Q: The target is the CBS domain-containing protein from Myxococcota, and the binder is a nanobody; both are numbered straight along the chains shown.
Target: MSESSDTIAEIMSVDLVTVTEEQRLSHVRQLMSEHKIHHVPVVRDGACIGLISSTDLMRVNWGDLYSQTEAVTDALLDTVSIRDAMQEDLRVIHRDTSVVEAARLFADGMYHSLPVVDDDDRLVGMLTTTDLLRYLLRFAPGA
Starting binder, the first parent sequence: DVQLVESGGGLVQPGGSLRLSCAASESIFPIPRLAWYRQGPGEQRELVAVIRIGGKADYADSVKGRFTISRDNAKNMVYLLMSNLRPEDTAVYYCNREGRRPWGQGTQVTVSS

Computed backbone of the complex, before any changes:
Amino acid sequence: MSESSDTIAEIMSVDLVTVTEEQRLSHVRQLMSEHKIHHVPVVRDGACIGLISSTDLMRVNWGDLYSQTEAVTDALLDTVSIRDAMQEDLRVIHRDTSVVEAARLFADGMYHSLPVVDDDDRLVGMLTTTDLLRYLLRFAPGA
Amino acid sequence: DVQLVESGGGLVQPGGSLRLSCAASESIFPIPRLAWYRQGPGEQRELVAVIRIGGKADYADSVKGRFTISRDNAKNMVYLLMSNLRPEDTAVYYCNREGRRPWGQGTQVTVSS
């Protein structure tokens, strides 16, 4: 088993769904629904500058829970910019991080996904708890 | 929230060297950029150096070639090695994440003959 030498670049998700600051929050909601994802990185010139979660969208759309259409929901979301809604306390992980090191970081339960970046802060992937679990399952007996 | 505590400042002669340290209360490992700032008497706080998660660093023109920023993720430490110090480098130096509040107490560097 090469568990200690494998990097997250080998297991991370690379078919990324991202947005830019100029796009609408309603577009983020649509991407989350369409792709069944809960976090969307915000990029500028290839760099990850923030992260929007489904929880962030819920905070913007307070009280819109009763009998309202997607059109009304999206209109309310679009009163707030992506920059104002995104999480700016950005946490990331470097592409050359070992899988074991990443697993230790995720194991305390603080993170369920992190953007993966290269040496120039360019977004190159997303690492999720699911990616780590799939990696672990490669080594399970009787798989 | 990451707490960042600066140390290592002091009085040094022109041309001297000094290494500043920044201790973090939790892992700096997932933090994309860490930086040193300084504030001279009566001046605004200015960016001195920044280091990215992969180790790439950028410097203010006034300190290029004289200062080196580094990060040690295993020890949760950020360093600023200052060489060939000049009187104009006299300032309180702060370790911070992208200019985020709150700022620490800083560490005083005084360059004087």
């Amino acid at each position: 088993m090469s568990e200690s030498s494998d990097t997250i670049a080998e297991i991370m998700s690379v078919d990324l769904v991202t947005v830019t600051e100029e796009q609408r929050l309603s577009h983020v909601r649509q991407l989350m629904s369409e792709h069944k994802i809960h976090h969307v990185p915000v990029v500028r010139d290839g760099a990850c500058i923030g992260l929007i979660s489904s929880t962030d969208l819920m905070r913007v759309n307070w009280g819109d829970l009763y009998s309202q259409t997607e059109a009304v929901t999206d209109a309310l979301l679009d009163t707030v910019s992506i920059r104002d809604a995104m999480q700016e306390d950005l946490r990331v992980i470097h592409r050359d991080t070992s899988v074991v090191e990443a697993a230790r970081l995720f194991a305390d339960g603080m993170y369920h996904s992190l953007p993966v970046v290269d040496d120039d802060d360019r977004l190159v992937g997303m690492l999720t708890t699911t990616d780590l679990l799939r990696y672990l399952l490669r080594f399970a007996p009787g798989a | 929230d990451v707490q960042l505590v600066e140390s290592g400042g002091g009085l040094v002669q022109p041309g001297g060297s000094l290494r500043l340290s920044c201790a973090a209360s939790e892992s700096i490992f997932p933090i994309p950029r860490l930086a040193w700032y300084r504030q001279g008497p009566g001046e605004q706080r200015e960016l001195v150096a920044v280091i990215r998660i992969g180790g790439k660093a950028d410097y203010a023109d006034s300190v290029k070639g004289r200062f080196t920023i580094s990060r040690d993720n295993a020890k949760n430490m950020v360093y600023l090695l200052m060489s060939n110090l000049r009187p104009e480098d006299t300032a309180v130096y702060y370790c911070n994440r992208e200019g985020r509040r709150p700022w620490g107490q800083g560490t005083q560097v005084t360059v004087s003959s």
All structures and outcomes here are computed, not measured: no one has made or tested any of these binders. Trial 1 is P30S/P32L/G54P, with two swaps in CDR1 and one in CDR2. Assuming this variant were built, would it beat the parent sequence at binding the target?

A: Probably not; it is predicted to fall short. In the parent, the binder's P30 lies against the target's R91 and L105 and shares a backbone-to-backbone hydrogen bond with V92. P32 rests on L90 and V92, while G54 only comes near H94 and D119. The variant's own contacts can't be modelled reliably. One inference is that serine, being smaller than proline, offers R91 and L105 less surface, but three swaps together can't be told apart.

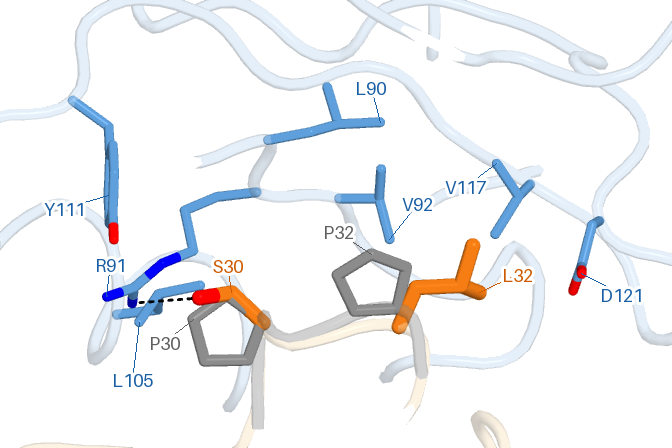
P30S/P32L, with old side chains in gray, new ones in orange and target residues, including L90, R91, V92 and L105, in blue. The close-ups each come from a single predicted structure, whose polar contacts are dashed; the text counts only contacts that most of the models share.

Q: Trial 2 is I53Y/G54D, both in CDR2. Would it help or hurt the interaction with the target?

A: Hurt, and by a large margin, according to the prediction. I53 is a greasy contact in the parent, set against the target's V92, I93 and H94; G54 beside it makes little contact. No dependable pose emerges for the variant. D54 would bring a negative charge near the target's D119, so repulsion may contribute, though Y53 could equally be at fault.

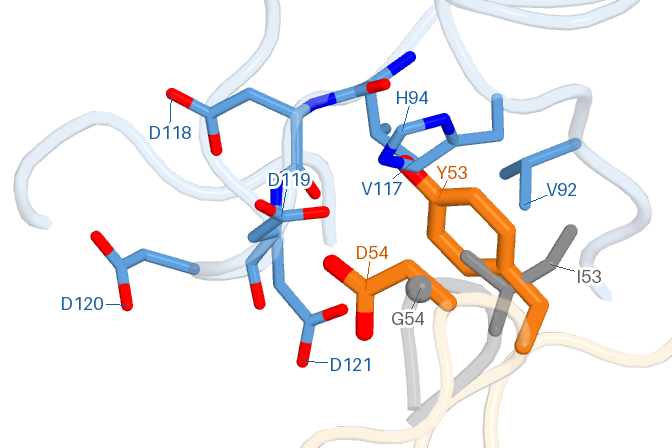
I53Y/G54D laid onto the earlier design's pose, near target residues V92, H94, D119 and D121.

Q: Trial 3 is P32A/G54R, one swap in CDR1 and one in CDR2. Where does the variant land relative to the parent sequence?

A: Far below it, by prediction. P32 covers the target's L90 and V92 in the parent, and alanine is smaller, so it probably covers them less well. R54 would put a positive charge near D119, which sounds favorable, yet the pair still does badly. The variant's placement is too uncertain to show what either residue does.

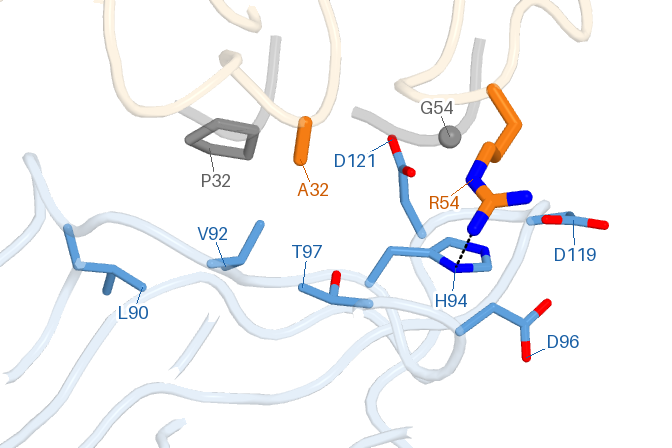
P32A/G54R near target residues L90, V92, H94 and D119.

Q: Trial 4 is R33N, a single swap in CDR1. Assuming it were built, would it beat the parent sequence at binding the target?

A: Probably not; it is expected to fall far short. R33 forms a salt bridge with the target's D121. Asparagine is polar but uncharged, so it can't replace that charge pairing, which is the likely reason for the loss. No trustworthy pose shows what N33 does instead, but with only one swap made, the predicted drop belongs to position 33.

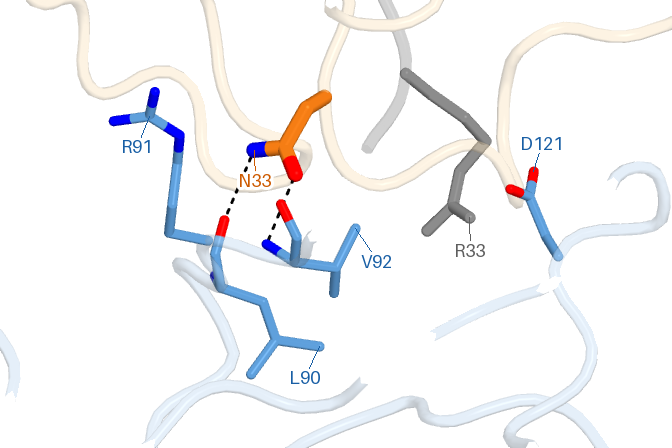
R33N near target residues L90, R91, V92 and D121.

Q: Trial 5 is F29H/R97N, in CDR1 and CDR3. Would it help or hurt the interaction with the target?

A: Hurt, severely, in the prediction. F29 lies against I93, T97, E101 and L105 of the target, and R97 makes a salt bridge with D89 despite having the like-charged R91 nearby. Asparagine has no charge to offer D89, a plausible part of the loss. H29 changes a hydrophobic contact at the same time, so the blame can't be divided, and the variant's pose is unreliable.

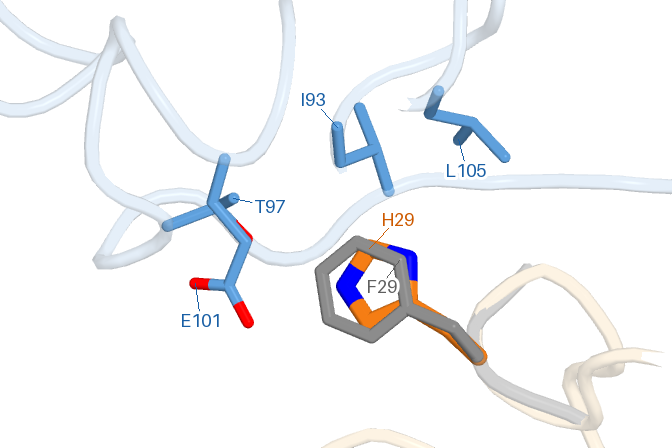
F29H laid onto the earlier design's pose, near target residues I93, T97, E101 and L105.

Q: Trial 6 is P32F/I53Y, in CDR1 and CDR2. Where does the variant land relative to the parent sequence?

A: Far below it, as predicted. Both positions meet the target's V92 in the parent: P32 also touches L90, and I53 also touches I93 and H94. Each swap brings in a larger aromatic side chain, and crowding is a reasonable guess. It stays a guess, because the new contacts can't be read with confidence.

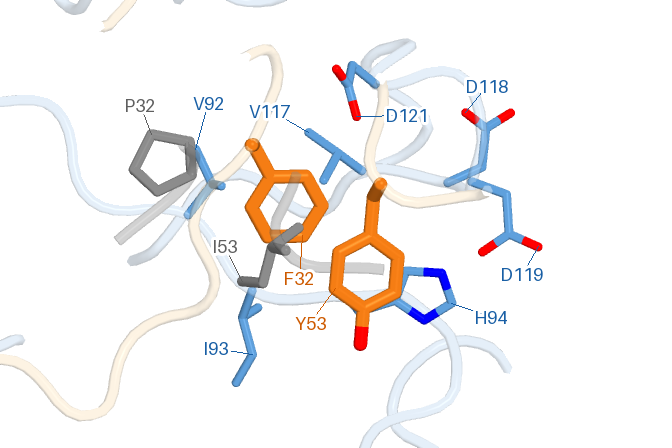
P32F/I53Y near target residues V92, I93, H94 and D121.

Q: Trial 7 is P30N, a single swap in CDR1. Assuming it were built, would it beat the parent sequence at binding the target?

A: Most likely, yes, by the prediction. N30 keeps the backbone hydrogen bond with V92 and the contact with R91, and its side chain adds hydrogen bonds to R91 and Y111. The contact with L105 goes. Elsewhere, I31 now rests on R91 and R33 hydrogen-bonds to the backbone of C48, while F29 leaves T97 and I53 leaves H94. The likely gain is a polar side chain where the target has polar partners. N30 is carried into the new parent sequence.

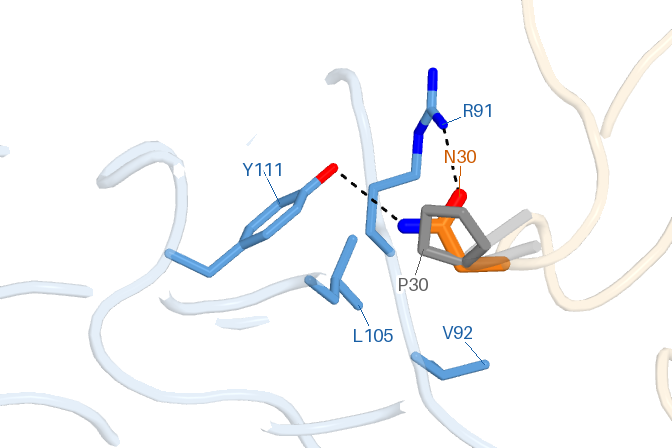
P30N near target residues R91, V92, L105 and Y111.

Q: Trial 8 is F29V/I31Y/R97E, two swaps in CDR1 and one in CDR3. Would it help or hurt the interaction with the target?

A: Hurt, by a wide predicted margin. In this parent, F29 touches L105, I31 touches R91, and R97 pairs with D89 while its side chain also hydrogen-bonds to the backbone of L90. E97 would turn attraction to D89 into repulsion, a likely problem. The other two swaps may matter too, and the variant's pose is too doubtful to separate them.

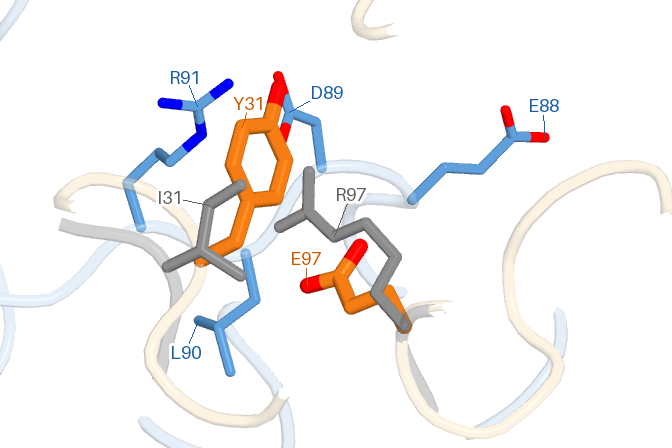
I31Y/R97E laid onto the earlier design's pose, near target residues E88, D89, L90 and R91.

Q: Trial 9 is I31D, a single swap in CDR1. Where does the variant land relative to the parent sequence?

A: Far below it, the prediction says. I31 makes one listed contact, against the target's R91. A negative side chain near an arginine might be expected to help, so the contacts don't explain this result, and no clear pose fills the gap. Still, the swap stands alone, so the predicted loss comes from replacing I31 with aspartate.

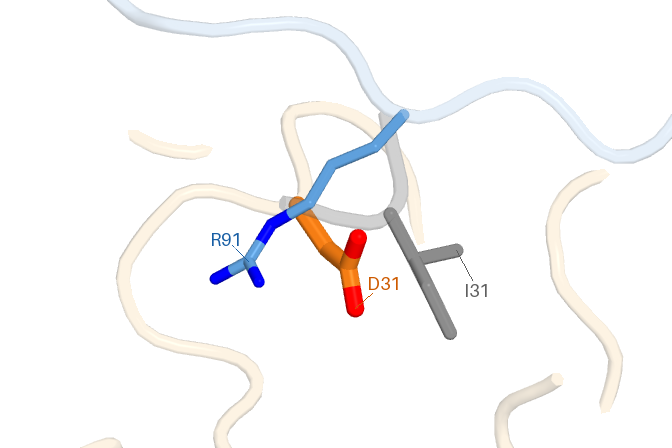
I31D near target residue R91.

Q: Trial 10 is S27A/N30I/G54L, two swaps in CDR1 and one in CDR2. Assuming it were built, would it beat the parent sequence at binding the target?

A: Probably not; it is predicted to fall far short. S27 uses its backbone to hydrogen-bond to R91, N30 hydrogen-bonds to R91 and Y111 through its side chain, and G54 has only slight contact with H94 and D119. Isoleucine has no polar group with which to replace N30's side-chain bonds, a likely cost. The other swaps remain possible contributors, since the variant isn't placed with any certainty.

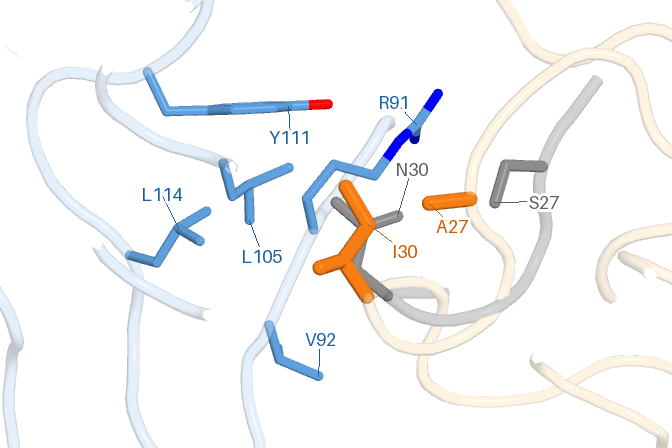
S27A/N30I near target residues R91, V92, L105 and Y111.

Q: Trial 11 is P32L/R100K, in CDR1 and CDR3. Would it help or hurt the interaction with the target?

A: Hurt, by prediction, though not as drastically as in trial 10. L32 keeps V92 but exchanges L90 for D121. K100 keeps the side-chain hydrogen bond to the backbone of E88 but loses R100's broader contact with that residue. F29 gains T97 and E101, and I53 regains H94. Against that, R33 loses its bond to C48 and its contact with D121 beyond the salt bridge, and R52 loses D120. The losses seem to outweigh the gains, with neither swap singled out.

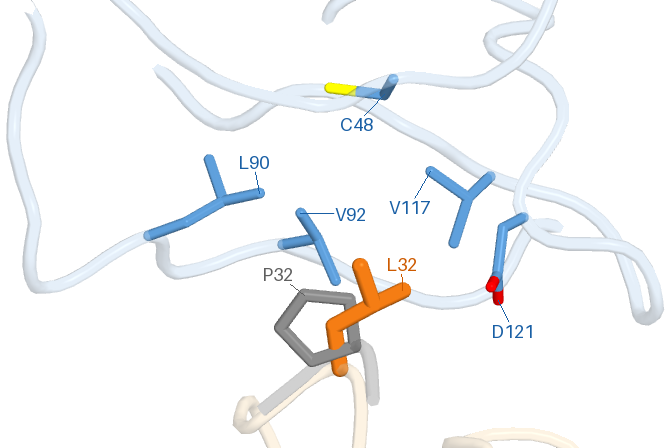
P32L near target residues C48, L90, V92 and D121.

Q: Trial 12 is F29I/N30W/I31R, three neighbors in CDR1. Where does the variant land relative to the parent sequence?

A: Far below it in the prediction, even though several contacts look good. R31 forms a salt bridge with D89, although it also sits near the like-charged R91. W30 covers R91 and L105 and keeps the backbone bond with V92, but loses N30's side-chain hydrogen bonds to R91 and Y111. I29 exchanges L105 for a faint contact with E101, and P32 loses L90. The missing polar bonds at 30 may be what costs most, but that is an inference from a triple swap.

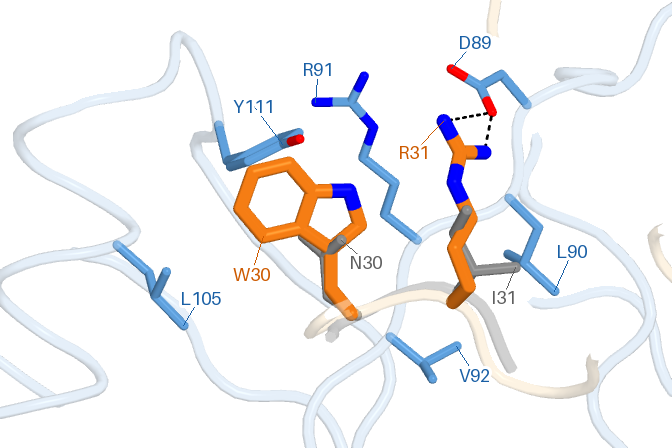
N30W/I31R near target residues D89, R91, V92, L105 and Y111.

Q: Trial 13 is N30V/I31Y/G54Y, two swaps in CDR1 and one in CDR2. Assuming it were built, would it beat the parent sequence at binding the target?

A: Probably not; a large shortfall is predicted. Valine, like isoleucine, can't make N30's side-chain hydrogen bonds to R91 and Y111, which probably hurts. Y31 replaces the residue resting on R91, and Y54 puts a bulky ring where glycine has little contact. With the pose unsettled, their shares remain unknown.

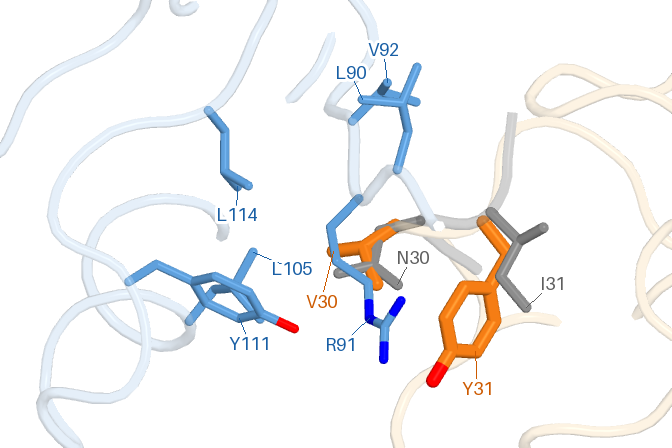
N30V/I31Y near target residues R91, V92, L105 and Y111.

Q: Trial 14 is F29L/R52H, in CDR1 and CDR2. Would it help or hurt the interaction with the target?

A: Neither, really; the prediction puts it about even. L29 moves from L105 to T97. H52 replaces R52's salt bridge with a hydrogen bond to the same D121, keeps its contact there and gives up D120. N30 gains L105 and I53 gains H94, but E26 loses a salt bridge with R91, and R33 loses C48 and some of its contact with D121. Gains and losses plausibly cancel. Neither swap is carried forward.

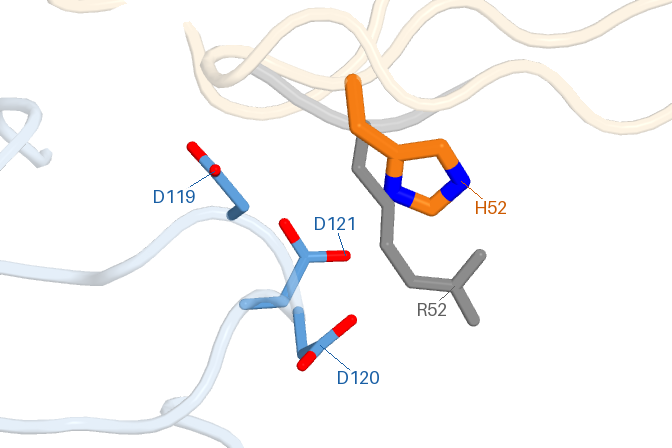
R52H near target residues D119, D120 and D121.

Q: Trial 15 is F29L/N30T/R100K, two swaps in CDR1 and one in CDR3. Where does the variant land relative to the parent sequence?

A: Above it, by prediction. T30 keeps the hydrogen bonds to R91 and Y111 and the backbone bond with V92, and adds contact with Y111. L29 stays on L105, K100 still hydrogen-bonds to the backbone of E88, and I53 gains H94. The costs are I31's contact with R91 and R33's bond to C48. Threonine's mix of a hydroxyl and a methyl may suit this spot, but the three swaps share the credit. All three enter the parent sequence.

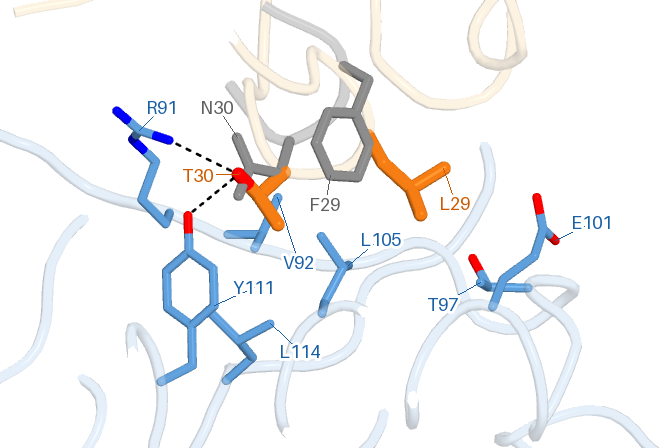
F29L/N30T near target residues R91, V92, T97, L105 and Y111.

Q: Trial 16 is P32L/R52H, in CDR1 and CDR2. Assuming it were built, would it beat the parent sequence at binding the target?

A: Most likely, yes, the prediction says. L32 keeps V92 and exchanges L90 for D121. H52 gives up the salt bridge with D121 but hydrogen-bonds to it and stays in contact. R97 regains its bond to the backbone of L90, while K56 loses D119 and its salt bridge with D120. These contacts don't clearly explain the gain, especially as P32L sits in two losing combinations earlier. Both swaps are carried forward.

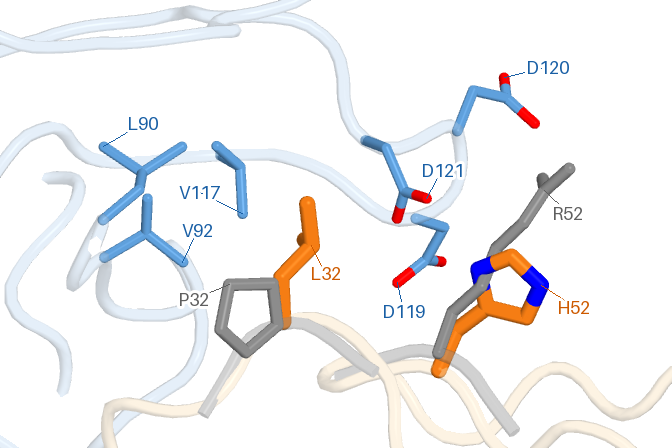
P32L/R52H near target residues L90, V92, D120 and D121.

Q: Which sequence is the overall best, and how does it compare with the start?

A: The trial 16 variant, which is predicted to bind far better than the starting design. It differs by F29L, P30T, P32L, R52H and R100K.
Final binder: DVQLVESGGGLVQPGGSLRLSCAASESILTILRLAWYRQGPGEQRELVAVIHIGGKADYADSVKGRFTISRDNAKNMVYLLMSNLRPEDTAVYYCNREGKRPWGQGTQVTVSS

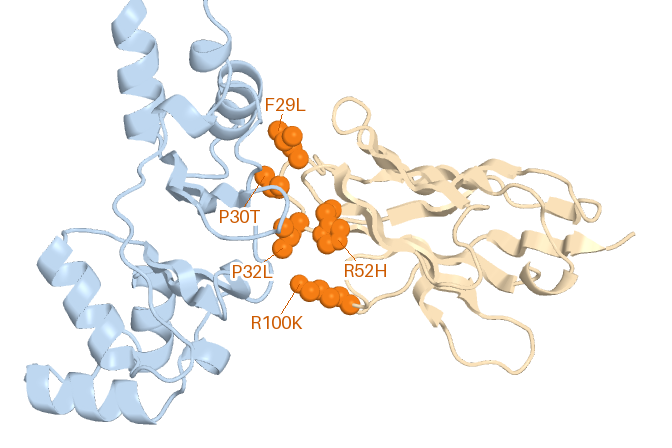
The whole final complex, with the target in pale blue, the binder in pale orange and the side chains that differ from the start as orange spheres.

Q: What does this target want from a binder?

A: The predictions favor matching its charges while covering the small greasy strip between them. Keep arginine at 33 for D121: losing it is costly even as a lone swap. Arginine at 97 looks similarly valuable for D89, though N97 and E97 are only tried alongside other swaps.

At 30, choose a modest polar side chain that can hydrogen-bond to R91 and Y111. Asparagine gains on its own and threonine gains in company, while serine, isoleucine, valine and tryptophan all appear in losing combinations. At 52, histidine or arginine can engage D121, and at 100, lysine or arginine can reach the backbone of E88.

Keep isoleucine at 53 against V92, I93 and H94; tyrosine there loses twice, never alone. Keep isoleucine at 31 too: aspartate fails by itself, and tyrosine and arginine fail in groups. Leucine is acceptable at 29, while histidine, valine and isoleucine appear only in losing groups. Leucine at 32 depends on its surroundings, losing twice before it wins.

Avoid placing negative charge opposite D89 or the D119 to D121 stretch, and be wary of replacing G54: all five substitutes sit in losing combinations, though none is tested alone.